Reshaping an antibody interface on a condensin subunit

The target is a condensin complex subunit 1 C-terminal domain-containing protein from Streblomastix strix, possibly a single domain of it: MLECDGINKIFALFQQTEDEYKKNQAAVCIGRLFKSREIENRQMRSEIIAHLKTMINDPDEWNKNQSRFSLKFLAQNAVNRAEIEADGFVIPEQNAD

The starting binder is an antibody Fv: VH: QVQLKESGPGLVAPSQSLSITCTVSGFSLTKNIVNWVRQPPGKGLEWLGMIYDVGLAVYNSALKSRLSISKDNSKSQVFLKMNSLHTDDTARYYCARETKLIIDYWGQGTTLTVSS VL: DIQMTQSPASLSASVGETVTITCRASGNIDNMLAWYQQKQGKSPQLLVYYANNLADGVPSRFSGSGSGTQYSLKINSLQPEDFGSYYCQHSFKNPLTFGGGTKLEIK

Heavy- and light-chain residues carry the prefixes H: and L:, target residues carry none, and numbering is sequential along each chain. All structures and changes in binding are computed, not measured.

The site has two parts. Around R42, H:E98 forms a salt bridge to the arginine, H:L101 and L:L96 lie against it, and the backbones of L:S91 and L:F92 hydrogen-bond to it. L:K93, L:F92 and L:M32 touch the neighbouring E40, N41 and Q43, respectively. CDR-H2 covers the other part, a mostly helical stretch from A78 to D87, with H:Y52 hydrogen-bonding to both E83 and R45. Each mutant is built on the baseline, the best design so far, and compared with it.

The first mutant combines L:S91R and L:F92Y in CDR-L3, and is predicted to bind far more weakly. It cannot be placed reliably on the target, so its contacts are unknown. A long, positive side chain beside R42 is a plausible cause, though the swaps are not tested separately.

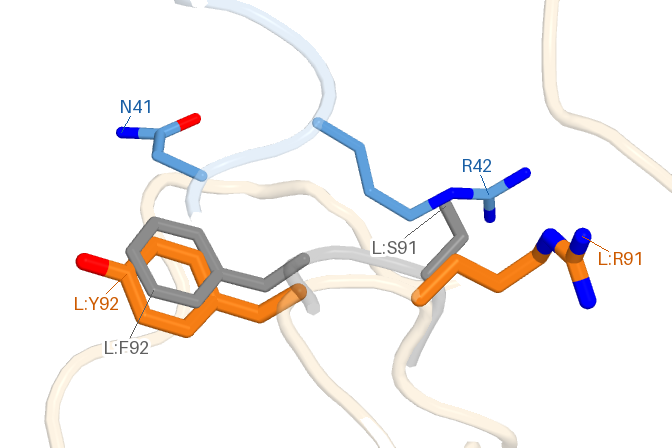
L:S91R and L:F92Y overlaid on the baseline pose near N41 and R42, with old side chains gray, new ones orange and target residues blue. These views use one predicted model apiece and draw its polar contacts as dashes; the text follows the consensus of the predictions, so the two can differ.

With H:L101Q in CDR-H3, the modelled interface deteriorates. Glutamine still lies against R42 and adds a hydrogen bond to S46, but the L:S91 backbone bond to R42 disappears. The new polar contact apparently does not repay the loss of leucine's nonpolar surface.

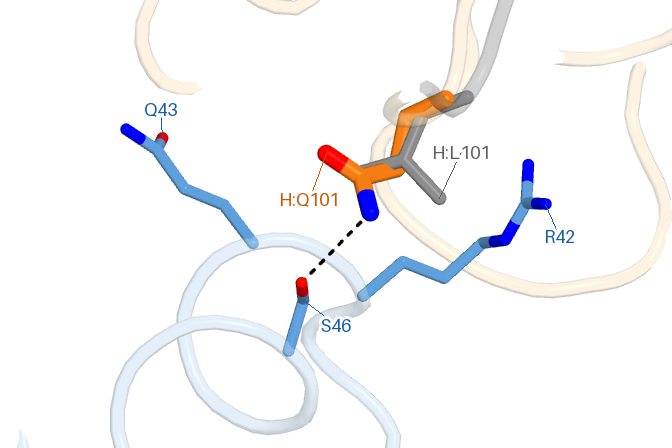
H:L101Q beside R42, Q43 and S46.

The mutant carrying L:M32Q and L:S91V is predicted to bind more tightly. In CDR-L1, glutamine keeps methionine's contact with Q43, and its amide adds hydrogen bonds to N41 and the Q43 backbone. Valine preserves the backbone bond to R42. Elsewhere, H:M50 meets R42 and H:Y52 loses its bond to E83. The new hydrogen bonds are an attractive explanation, but credit belongs to the pair, and both swaps enter the baseline.

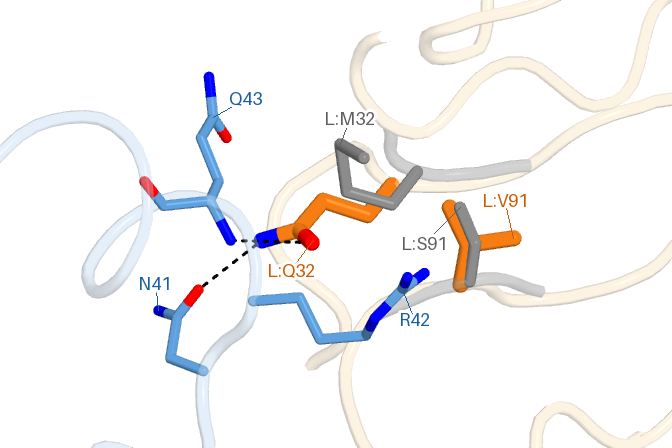
L:M32Q and L:S91V with N41, R42 and Q43.

Introducing two tryptophans, H:L56W and H:L101W, makes the modelled interface deteriorate sharply. H:W56 touches A78 and A82 but misses V79, while H:W101 stays on R42 and exchanges Q43 for S46. H:M50 also leaves R42. One or both rings may be too bulky to sit as the leucines do.

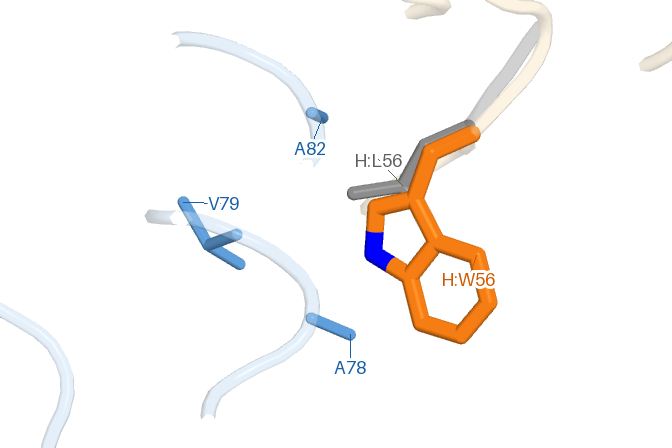
H:L56W against A78, V79 and A82.

Pairing H:Y52W with L:N94S gives weaker predicted binding. Tryptophan rests against R45, V79 and A82 but, lacking tyrosine's hydroxyl, gives up the hydrogen bond to R45. Contact with E83 goes too, and H:L56 slips off A78. L:N94 only grazes E38 and R42, and serine makes no lasting contact, so the heavy-chain swap seems the likelier cause.

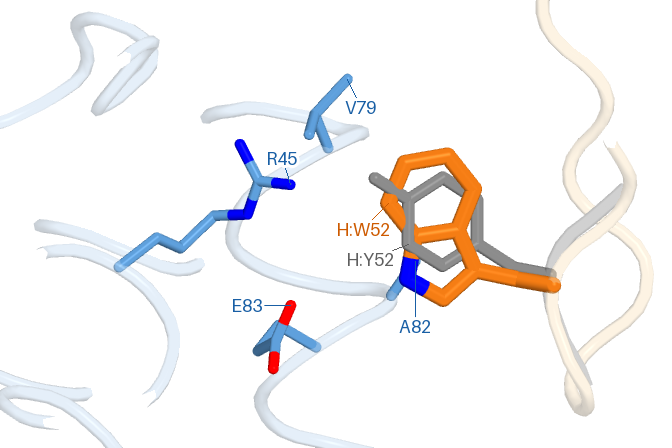
H:Y52W among R45, V79, A82 and E83.

The combination of L:Q32F and L:N94R is predicted to bind much more weakly, and yields no trustworthy model of the complex. Phenylalanine cannot make glutamine's side-chain hydrogen bonds, and arginine would bring positive charge near R42. Either could be responsible.

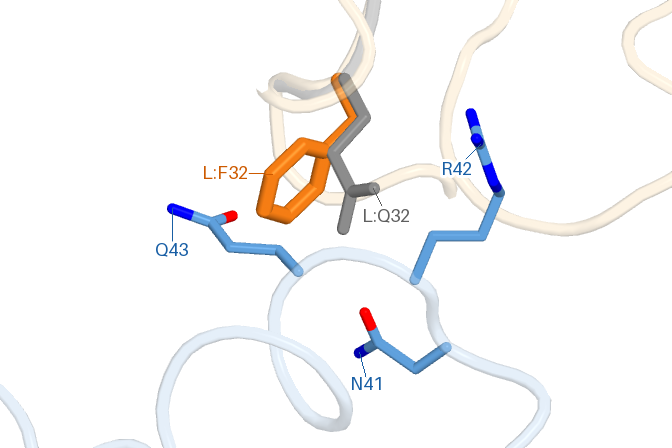
L:Q32F overlaid on the baseline pose near N41, R42 and Q43.

With H:V54T and H:L56Y, both in CDR-H2, the modelled interface improves. Threonine touches A82 and E85 as valine does, and tyrosine spans A78, V79 and A82 as leucine does. H:K31 gains a salt bridge to D87. Since the swapped residues keep their partners, the reason is uncertain: a flat ring may cover these small nonpolar side chains better, and a hydroxyl may suit the edge near E85. Both swaps are carried forward.

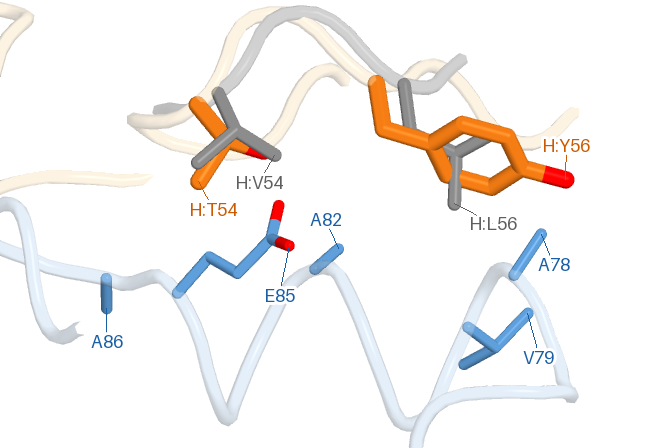
H:V54T and H:L56Y along A78, V79, A82, E85 and A86.

Swapping in H:D53L and L:F92Q leaves predicted binding about the same. Leucine keeps the contact with A86. Glutamine keeps both the contact with N41 and the backbone-to-backbone hydrogen bond with R42, which needs no particular side chain. L:V91 loses its own bond to R42, and the baseline stands.

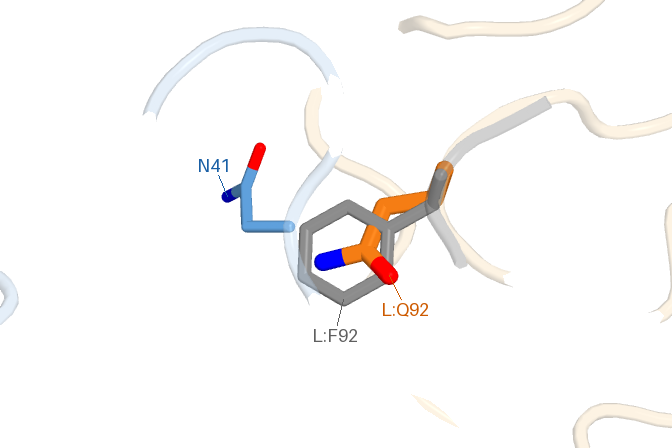
L:F92Q next to N41.

The single swap H:Y56V is predicted to bind more weakly. Valine reaches A82 but neither A78 nor V79, and the H:K31 salt bridge is lost. Being nonpolar is apparently not enough here; the side chain also needs the reach to cover the patch.

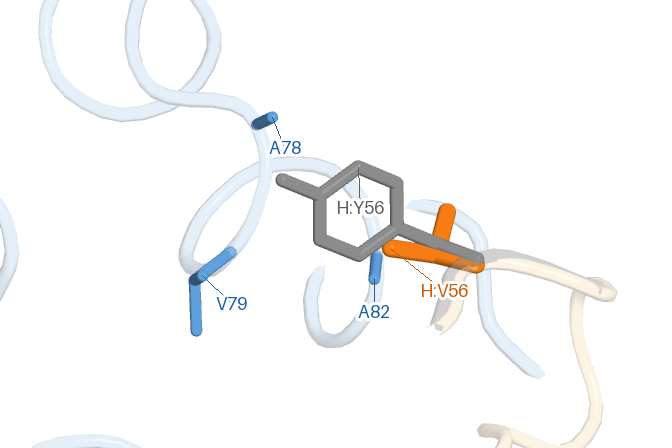
H:Y56V facing A78, V79 and A82.

When H:L101D is combined with L:K93S, the modelled interface deteriorates greatly. Aspartate forms a salt bridge with R42 but loses Q43. Serine still touches E40, without the salt bridge that lysine makes in this baseline. The H:K31 bridge, the H:M50 contact with R42 and the H:Y52 contact with E83 also vanish. R42 already has H:E98 as a partner, and a second carboxylate may cost more to strip of water than it returns.

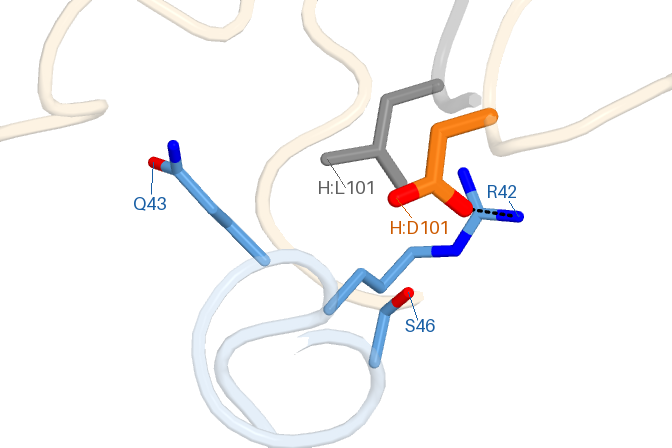
H:L101D near R42, Q43 and S46.

H:L101I alone makes no appreciable difference to predicted binding. Isoleucine lies against R42 and Q43 just as leucine does, although the L:V91 backbone bond drops out. Similar size and nonpolar character seem sufficient, and leucine stays.

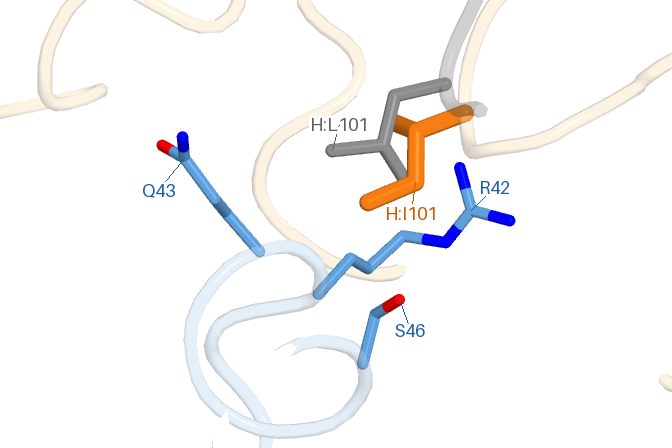
H:L101I with R42, Q43 and S46.

The mutant with H:L101K and L:F92W is predicted to bind about as tightly as the baseline. Lysine lies along R42, makes a backbone hydrogen bond with it and reaches E83 for a salt bridge, but also brings its charge close to R42 and R45. These effects may cancel. Tryptophan keeps phenylalanine's contacts, L:Q32 gains a bond to Q43, and H:M50 leaves R42. Neither swap is kept.

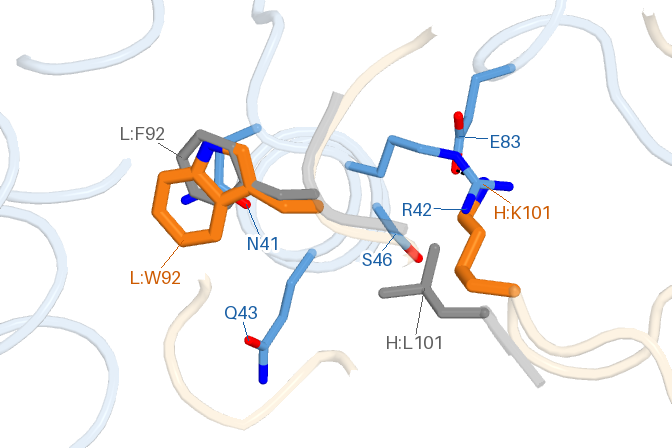
H:L101K and L:F92W amid N41, R42, Q43, S46 and E83.

Combining H:Y52L with L:K93N gives far weaker predicted binding. Leucine only brushes A82, abandoning E83 and the hydrogen bond to R45. Asparagine touches E40 but cannot form a salt bridge, and the H:K31 bridge goes as well. Both replacements for H:Y52 thus lose the R45 bond, which suggests that it matters, though each comes with a second swap.

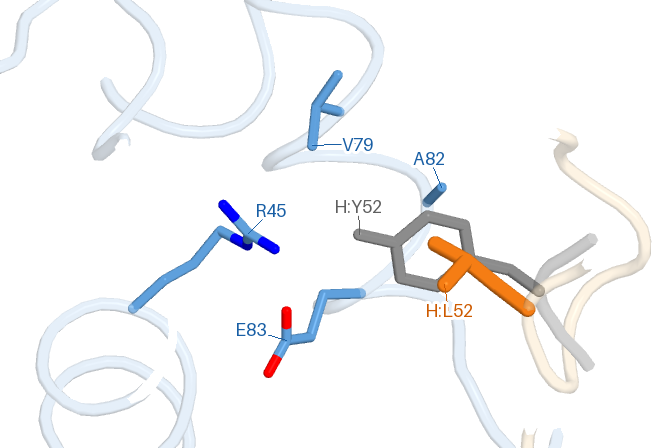
H:Y52L among R45, V79, A82 and E83.

With H:Y56Q and H:V58I, the modelled interface deteriorates. Glutamine retains only A82, and isoleucine, like the valine it replaces, scarcely reaches V79. H:M50 loses R42. As with H:Y56V, leaving A78 and V79 uncovered is the probable cost.

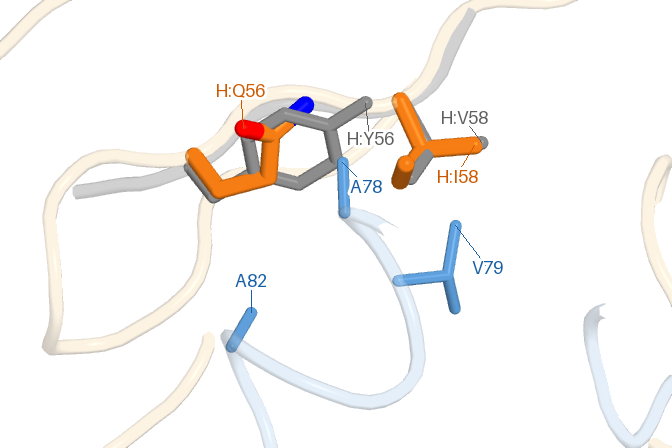
H:Y56Q and H:V58I near A78, V79 and A82.

The CDR-L3 swap L:N94F is predicted to bind more tightly. Where asparagine only skims E38 and R42, phenylalanine settles against R42, and aromatic rings are generally good partners for arginine. H:Y52 regains its hydrogen bond to E83. The gain comes despite the loss of the H:M50 contact, the L:V91 backbone bond and the L:K93 salt bridge, so those appear dispensable. This mutant becomes the baseline.

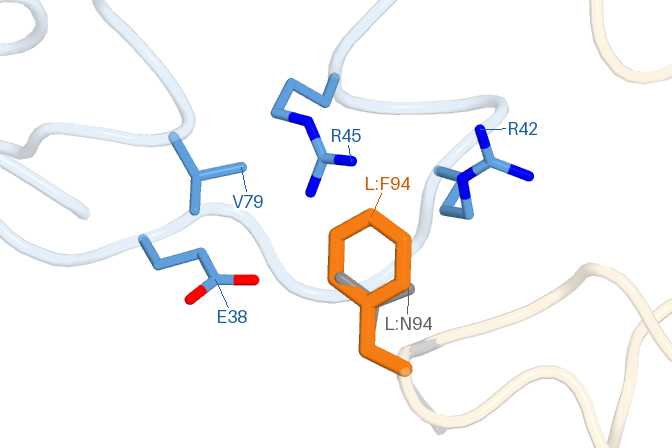
L:N94F with E38, R42, R45 and V79.

Introducing H:K31E and H:L101Y weakens predicted binding. Tyrosine lies against R42 and S46 and hydrogen-bonds to S46, E83 and the R42 backbone, but leaves Q43. The L:K93 salt bridge returns. In CDR-H1, glutamate hardly touches D87, like the lysine it replaces, though it puts an acid near an acid. The contacts do not clearly explain the decline, and extra hydrogen bonds are again no guarantee of a gain.

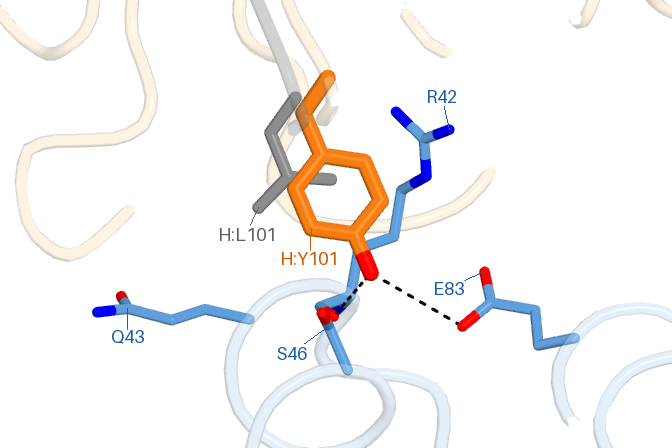
H:L101Y beside R42, Q43, S46 and E83.

With H:D53T and L:K93L, the modelled interface is essentially as good as before. Threonine largely withdraws from A86 and gives up aspartate's hydrogen bond to the D87 backbone, but also removes a negative charge near D87, perhaps an even trade. Leucine makes only glancing contact with E40 and R42, while H:Y52 picks up V79. The baseline is retained.

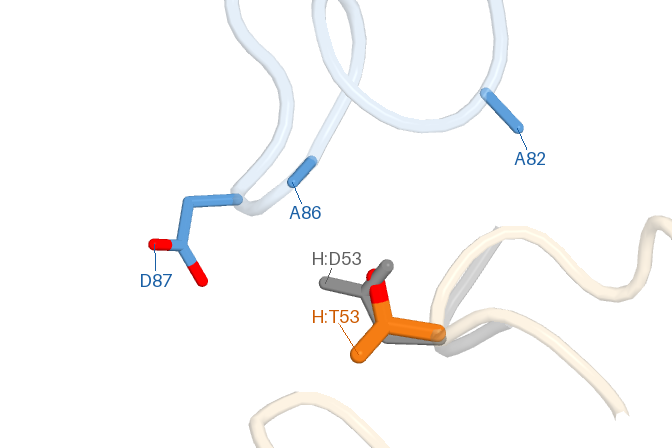
H:D53T near A82, A86 and D87.

The mutant bearing H:D53H and H:L101V is predicted to bind more weakly. Histidine keeps A86 but loses both the D87 backbone bond and the charge repulsion. The shorter valine holds R42 but not Q43. New contacts from H:T30 and H:K31 to D87, and from H:Y52 to V79, do not compensate. Because other swaps at H:D53 are tolerated, valine is the likelier cause.

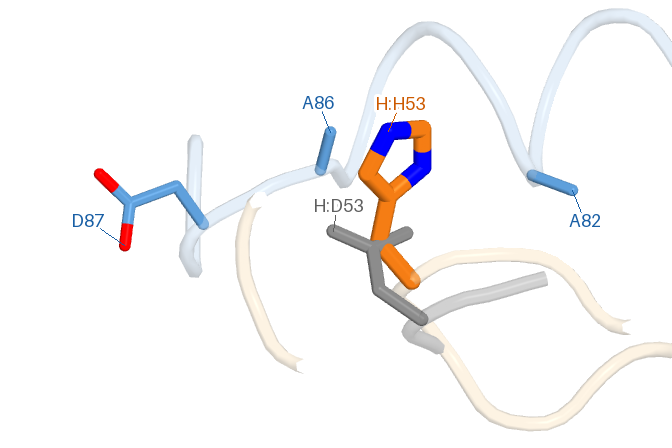
H:D53H near A82, A86 and D87.

The best design overall carries H:V54T, H:L56Y, L:M32Q, L:S91V and L:N94F. Its interface is modelled with confidence, and it is predicted to bind far more tightly than the starting antibody: VH: QVQLKESGPGLVAPSQSLSITCTVSGFSLTKNIVNWVRQPPGKGLEWLGMIYDTGYAVYNSALKSRLSISKDNSKSQVFLKMNSLHTDDTARYYCARETKLIIDYWGQGTTLTVSS VL: DIQMTQSPASLSASVGETVTITCRASGNIDNQLAWYQQKQGKSPQLLVYYANNLADGVPSRFSGSGSGTQYSLKINSLQPEDFGSYYCQHVFKFPLTFGGGTKLEIK

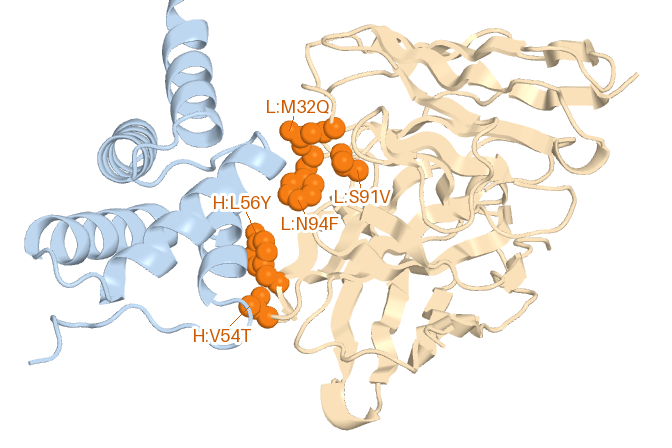
The final complex, with the target pale blue, the binder pale orange and side chains that differ from the start as orange spheres.

The predictions favor a binder that surrounds R42 with one acidic partner, H:E98, and otherwise with nonpolar surface: phenylalanine at L:94, leucine or isoleucine at H:101, and L:L96. H:E98 and L:L96 are never varied, so their role rests on contacts alone. L:92 contributes a backbone hydrogen bond and appears to accept quite different side chains. Next door, glutamine at L:32 suits the polar groups of N41 and Q43, in company with a small valine at L:91.

On the other part of the site, the predictions favor tyrosine at H:52 to link R45 and E83, and a side chain at H:56 that covers A78, V79 and A82 together, with tyrosine doing best alongside threonine at H:54. H:53 and L:93 seem more forgiving.

The models argue against shortening H:56 or making it glutamine, and against glutamine at H:101. With less certainty, because the swaps come in pairs, they also disfavor replacing H:Y52 or L:Q32, placing arginine at L:91 or L:94, tryptophan at H:56, and aspartate, valine or a large ring at H:101. Around R42, close nonpolar contact appears to be worth more than an added hydrogen bond or salt bridge.